User: The target is a ParB/Sulfiredoxin domain-containing protein from Hyphomicrobiales.

Target sequence: MSVDEMNRLIRRGLVAIVAMDVIDGKLDEEFEMSRAIEITERVKWSKGRVAPPADLTAQWDLDPAHFYLAYDGNDPDLHPGDQFALIEADVADVHGKLTYHSSRNKDPWHRQYRRGSERTAFRWFKGLPVTPPLINRVGDQIGIQGGNHRYHLAHYYKTDRMPFLVLNEDLAAVLDLLPTAVVRTEPAA

Starting binder: GWNIDIKKLIEFMRLYAKEFGIDTSTKENMLALGRILYQEYAKQRGTDGKEDIERVLRELEEELS

Predicted complex (target, then binder):
Amino acid sequence: MSVDEMNRLIRRGLVAIVAMDVIDGKLDEEFEMSRAIEITERVKWSKGRVAPPADLTAQWDLDPAHFYLAYDGNDPDLHPGDQFALIEADVADVHGKLTYHSSRNKDPWHRQYRRGSERTAFRWFKGLPVTPPLINRVGDQIGIQGGNHRYHLAHYYKTDRMPFLVLNEDLAAVLDLLPTAVVRTEPAA
Amino acid sequence: GWNIDIKKLIEFMRLYAKEFGIDTSTKENMLALGRILYQEYAKQRGTDGKEDIERVLRELEEELS
Repeated sequence: MSVDEMNRLIRRGLVAIVAMDVIDGKLDEEFEMSRAIEITERVKWSKGRVAPPADLTAQWDLDPAHFYLAYDGNDPDLHPGDQFALIEADVADVHGKLTYHSSRNKDPWHRQYRRGSERTAFRWFKGLPVTPPLINRVGDQIGIQGGNHRYHLAHYYKTDRMPFLVLNEDLAAVLDLLPTAVVRTEPAA
Repeated sequence: GWNIDIKKLIEFMRLYAKEFGIDTSTKENMLALGRILYQEYAKQRGTDGKEDIERVLRELEEELS
């Protein structure tokens, strides 16, 4: 472990454990720098707001290198991109089949959800994408394993059709339940 | 679900503490540093971190024992 490299990264603005993970090759330096700057900008944006945005357009990050962000905890070694399938489906099909745990009867801007919603809303307000929600099948219903705030914010702003992540092992079961689902591979170059 | 190599974390924390003049001569001081560094990590990563920090601190204490 190089003291000079640790000091360089900390001086750039990465906190100590993020710098450690960058030195170990676990995290990408430039990606984490952009996220660190974004958190500062989001806090300022949130403090300056009187009301939620009147309109937002959902934007999705379809880069498999970022799919580990679908899970809380965000460990790229535990969740490499090739374990996920990318699908697109009608929001109405998914919404009508949500488990009780994944359903919400309050809007995303209710104080119970506001903090999580602000993280996604800021990115979309800036024209920046977020990782699609991760879903699975639970009986005859759909559970959201990660990205509940992203999903419900997209639904609130009237997204008709959106991408979802599904673990490869769950894909067949999810496709059987969602008639409008289409599997997407990476876009052609 | 965060997976941190606790032995690497301890080695890094000792290097960090030496560089920044932080007293880590006691287990309590190491745990206090670990809590601060992990709280900063969770904040910068935009995560809750609360449940994971207590698990990480228990693992850290166990390894330091």

Model: Every structure and outcome here is a prediction, and none comes from a measurement.

User: What does Gln44Met do to the starting binder?

Model: It is predicted to be severely damaging. Gln44, in the binder's second helix, hydrogen-bonds to the backbone of target Gly13 and Val15 and lies against Leu14, Val15 and Ala36. With methionine, no reliable complex emerges. A long nonpolar side chain may fit poorly beside those polar backbone groups.

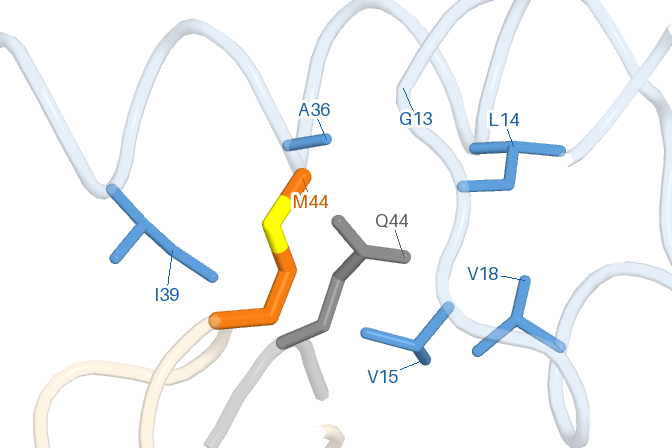
Gln44Met near target Gly13, Leu14, Val15 and Ala36, with the old side chain gray, the new one orange and target residues blue. Only one of the repeated predictions is pictured each time, with dashes for its possible hydrogen bonds; the text follows the consensus of the predictions, so the two can differ.

User: What about Leu37Val, in the same helix?

Model: This too is predicted to be very damaging. Leu37 rests against target Ile17, and the valine variant has no dependable placement. Valine is shorter and branches next to the backbone, which may spoil both the fit and the helix.

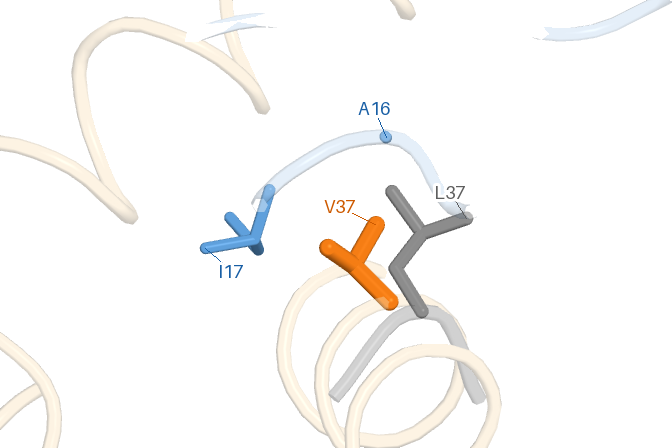
Leu37Val beside target Ala16 and Ile17.

User: And Phe20Leu, in the first helix?

Model: The substitution is predicted to be damaging, though less so. Phe20 meets target Ile10, whereas leucine leaves the binder's position uncertain. Both are hydrophobic, so the ring's reach or broad face may be what matters.

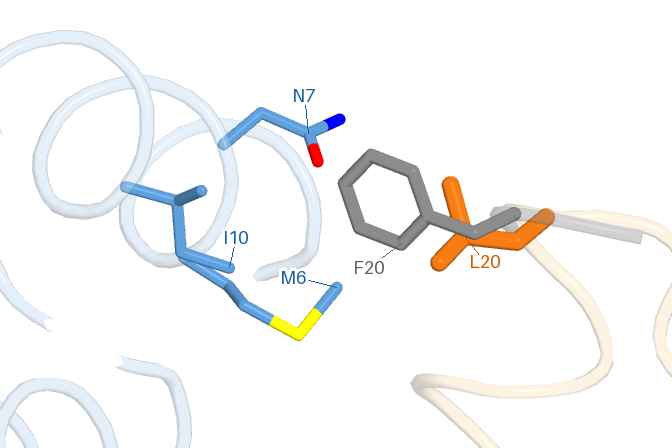
Phe20Leu with target Met6, Asn7 and Ile10.

User: How does Leu9Ile/Glu40Leu/Gln44Leu fare?

Model: Together they are predicted to be highly damaging. In the baseline, Leu9 of the first helix touches target Ile17 and Met20, Glu40 of the second touches Val15, and Gln44 bonds to the target's backbone. The variant yields no trustworthy complex. A bulky nonpolar residue at binder position 44 recalls the first step, but no one substitution can be blamed.

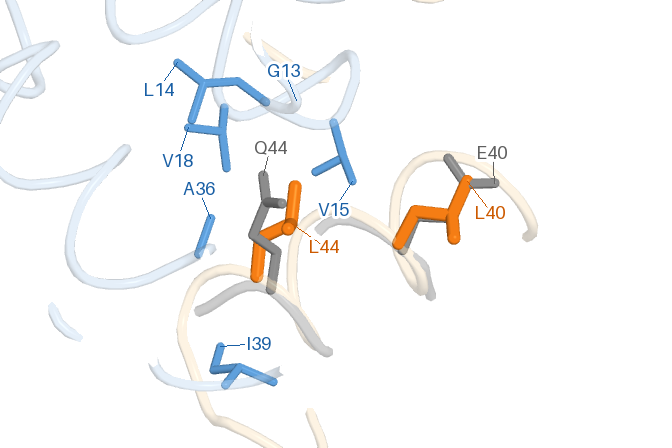
Gln44Leu and Glu40Leu, with the variant laid onto the baseline's pose, near target Gly13, Leu14, Val15 and Ala36.

User: What happens with Lys8Gln?

Model: It is predicted to be damaging. Lys8, in the first helix, forms a salt bridge with target Asp24. Neutral glutamine cannot supply that charge pairing, and the variant cannot be placed with confidence. The starting design may depend partly on this attraction.

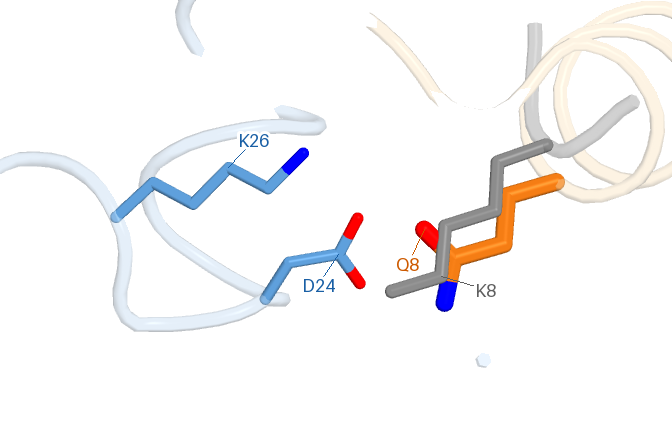
Lys8Gln near target Asp24 and Lys26.

User: And Arg45Val?

Model: This step is predicted to be severely damaging. From the second helix, Arg45 reaches target Val18 and Leu27, pairs with Glu32 and hydrogen-bonds to the backbone of Asn74. Valine would remove a positive charge close to target Arg35, yet no credible complex results. The loss of arginine's length and polar tip probably outweighs that relief.

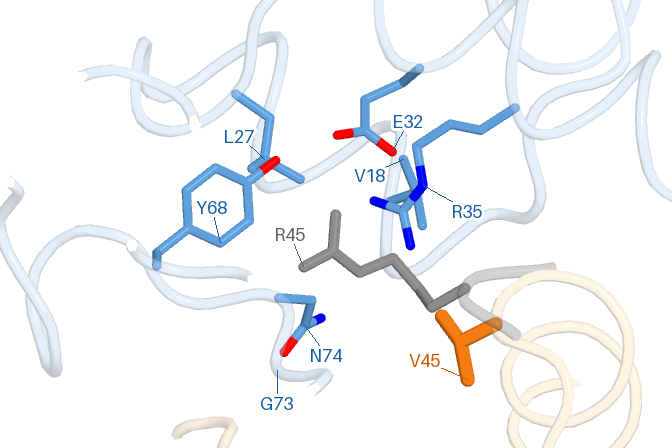
Arg45Val among target Val18, Leu27, Glu32, Arg35 and Asn74.

User: What comes of Gly1Ala/Lys8Tyr/Phe20Thr?

Model: The trio is predicted to be very damaging. Gly1, at the binder's tip, only grazes target Asp72, Asp75 and Leu78. The other substitutions remove the charge facing target Asp24 and the ring against Ile10, and the binding arrangement becomes uncertain. Binder positions 8 and 20 are each sensitive alone, so both may contribute.

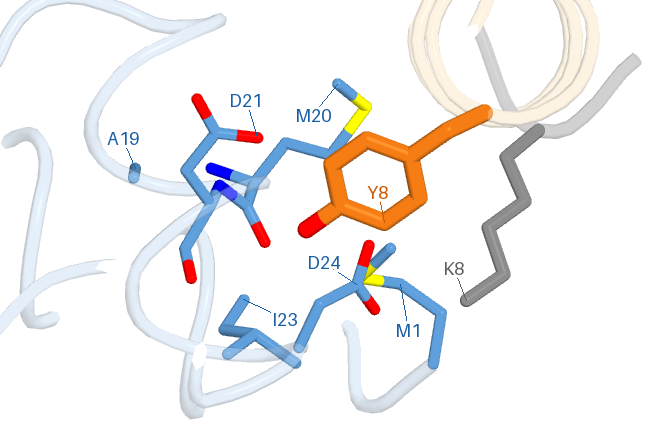
Lys8Tyr, with the variant laid onto the baseline's pose, near target Met20, Asp21 and Asp24.

User: How about Trp2Asn/Glu19Lys/Lys43Trp?

Model: That combination is predicted to be highly damaging. Trp2 brushes target Gly73 and Asp75, and Lys43 hardly reaches Ile39. Glu19, in the first helix, is more engaged, lying against target Val3, Met6 and Asn7 and hydrogen-bonding to Asn7. Its replacement is a plausible cause, but the substitutions come together and leave no reliable structure to inspect.

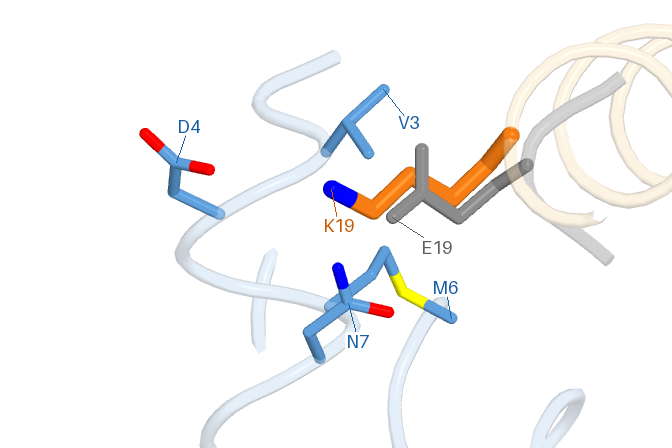
Glu19Lys beside target Val3, Asp4, Met6 and Asn7.

User: What does Leu37Ile do?

Model: It is predicted to be severely damaging, so the starting design is still the baseline. Isoleucine matches leucine in size, yet the contact with target Ile17 gives way to an ill-defined complex. Like valine, isoleucine branches at its first side-chain carbon, which points to shape as the problem.

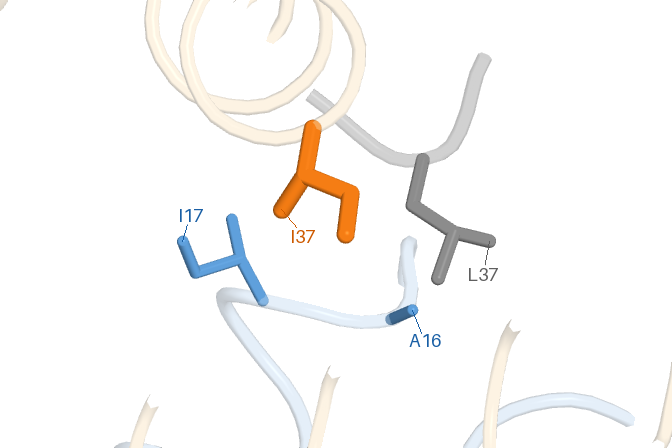
Leu37Ile beside target Ala16 and Ile17.

User: And Tyr41Lys?

Model: This substitution is predicted to be advantageous, and the variant becomes the baseline. Tyr41, in the second helix, leans on target Ile17 and Val18. Lysine keeps the Ile17 contact and adds salt bridges to target Asp21 and Asp75. A hydrocarbon stem with a positive tip seems well suited to this border between hydrophobic and acidic surface.

Elsewhere, binder Gly1 gains hydrogen bonds to target Asn74 and Asp75, and binder Asn3 bonds to Asp77. Meanwhile binder Lys8 loses its bridge to target Asp24, and Arg45 leaves target Val18 and Leu27.

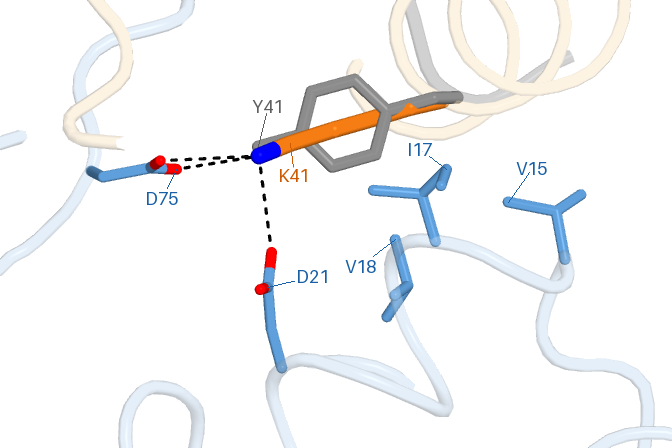
Tyr41Lys with target Ile17, Val18, Asp21 and Asp75.

User: On that baseline, what is the effect of Phe12Pro?

Model: Proline here is predicted to be very damaging. Phe12 sits in the first helix, nestled among target Met1, Met6, Ala16 and Met20, and the variant finds no convincing placement. Proline removes the ring and lacks the backbone hydrogen a helix needs, so packing and fold may both suffer.

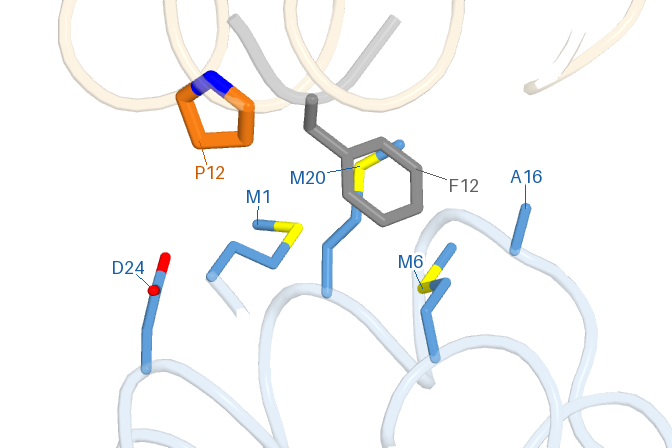
Phe12Pro among target Met1, Met6, Ala16 and Met20.

User: What about Thr24Val/Gln44Ala/Gly46Glu?

Model: The set is predicted to be advantageous, and all three substitutions join the baseline. Gly46, in the loop after the second helix, only skims target Ile39 and Arg119. Glutamate settles against both, forms salt bridges with target Arg42 and Arg119, and hydrogen-bonds to Arg119 through its backbone. Ala44 gives up glutamine's hydrogen bonds and keeps only the contact with target Val15, while binder Arg45 loses its bond to target Asn74. Binder position 24, in a loop, has no lasting contact before or after.

The new charge pairing is a likely source of the gain, and alanine may be small enough to fit where methionine does not, but neither substitution is isolated.

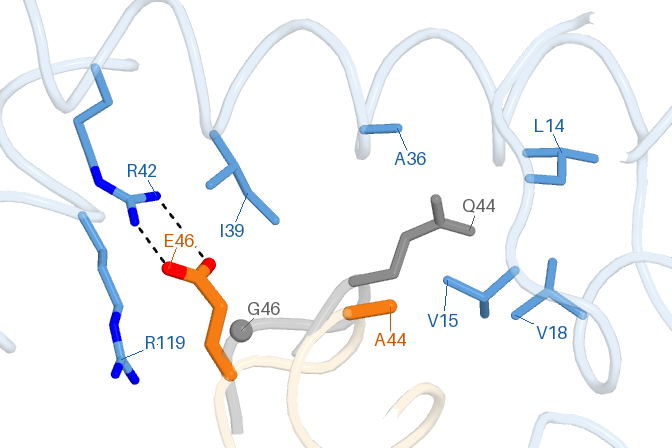
Gln44Ala and Gly46Glu near target Val15, Ile39, Arg42 and Arg119.

User: How does Trp2Phe turn out?

Model: It is predicted to be damaging and is not kept. In this baseline Trp2, in the opening loop, hydrogen-bonds to the backbone of target Gly73 and lies against Asp75. Phenylalanine lacks the ring NH and holds no consistent contact. Binder Asn3 also loses contacts with target Lys26, Asp77 and Leu78, suggesting that tryptophan helps anchor the loop.

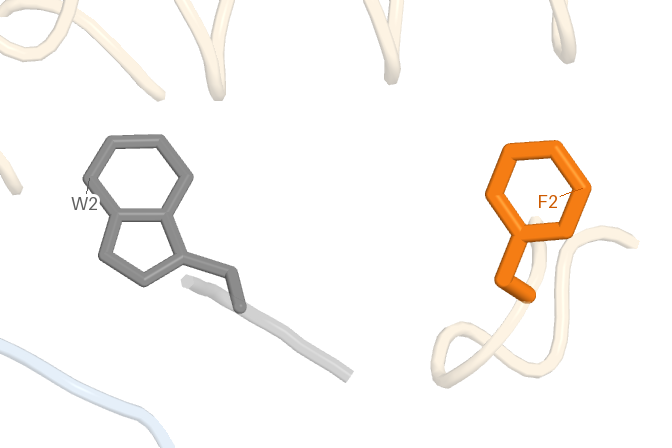
Trp2Phe, with the old binder laid onto the new pose and no target residue near enough to draw.

User: And Tyr16Lys?

Model: This step is predicted to be highly damaging, so the baseline stands. Tyr16, in the first helix, covers target Met6, Ile10 and Ala16, while lysine makes no stable contact. That nonpolar patch probably offers a charge little in return for losing its water. Binder Lys8 and Arg45 regain some earlier contacts, but Gly1 and Trp2 lose their hydrogen bonds to the target.

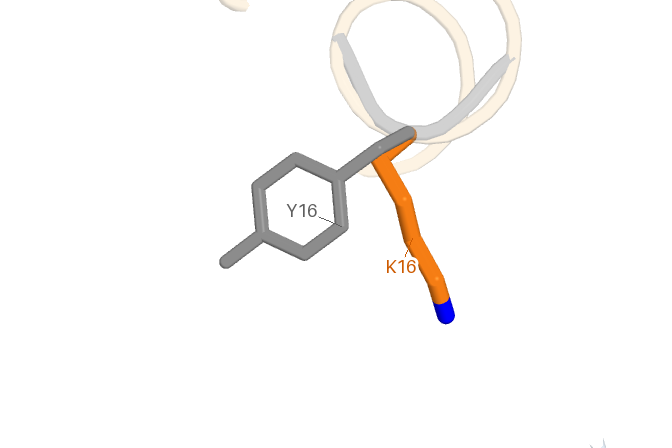
Tyr16Lys, with the old binder laid onto the new pose and no target residue within drawing range.

User: What does Leu37Met do?

Model: Methionine is predicted to be tolerated, with essentially no change, so the baseline keeps leucine. Both touch target Ile17, and binder Thr47 picks up a contact with target Gly73. Methionine is flexible and unbranched, which supports the inference that valine and isoleucine fare badly because they branch near the backbone.

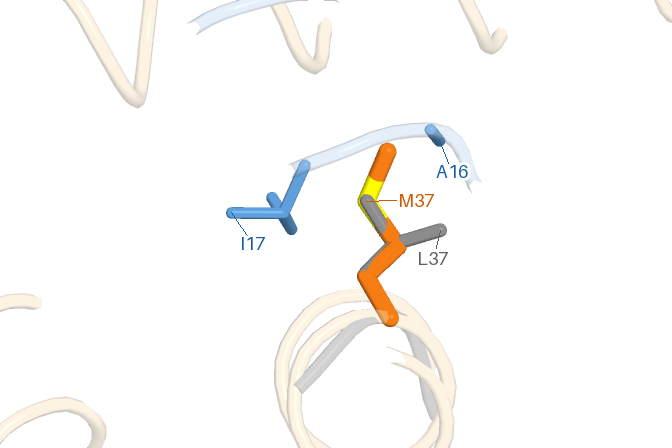
Leu37Met beside target Ala16 and Ile17.

User: And Thr47Val?

Model: It is predicted to be advantageous and is carried forward. Thr47, in the loop after the second helix, has only a glancing contact with target Gly73, whereas valine sits against Asp72. Trading a hydroxyl for a methyl may let the loop settle differently, though this contact alone does not explain the gain.

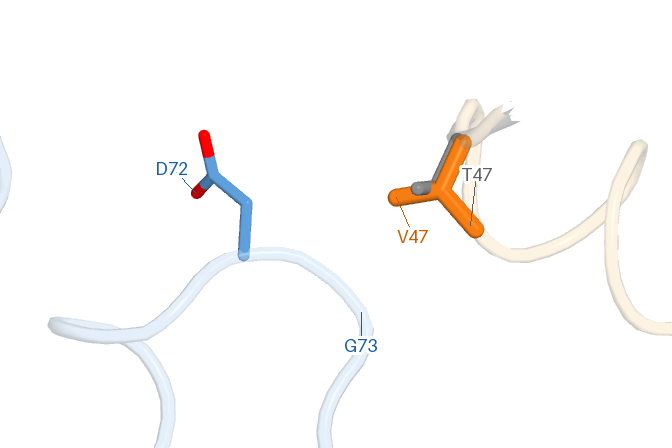
Thr47Val near target Asp72 and Gly73.

User: Which design is best overall?

Model: The one carrying Thr24Val/Tyr41Lys/Gln44Ala/Gly46Glu/Thr47Val, a combination predicted to be strongly advantageous over the start, with a confidently modelled interface.

Its sequence: GWNIDIKKLIEFMRLYAKEFGIDVSTKENMLALGRILYQEKAKAREVDGKEDIERVLRELEEELS

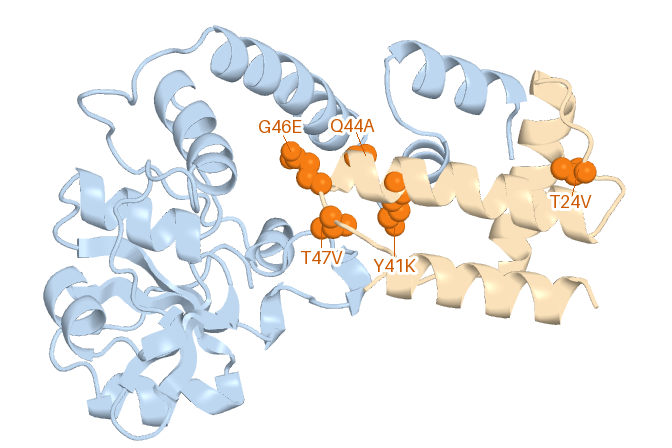
The whole final complex, with the target pale blue, the binder pale orange and side chains that differ from the start as orange spheres.

User: What does this target want from a binder?

Model: The predictions favor a hydrophobic center, with aromatic rings at binder positions 12, 16 and 20 covering the patch around target Met6, Ile10, Ala16 and Met20. Binder Leu9 and Leu15 extend that surface, and Glu19 bonds to target Asn7. Against target Ile17, they favor leucine or methionine at binder position 37, alongside Tyr38.

Around the rim they favor complementary charges: binder Lys41 for target Asp75, Arg45 for target Glu32, and Glu46 for target Arg42 and Arg119. Binder Gly1, Trp2 and Asn3 hydrogen-bond along the target's Gly73 to Asp77 stretch, with Val47 against target Asp72. Alanine is accommodated at binder position 44, at least with its accompanying substitutions.

On the binder, the predictions disfavor valine or isoleucine at 37, proline at 12, lysine at 16, smaller side chains at 2, 20 or 45, and bulky nonpolar ones at 44.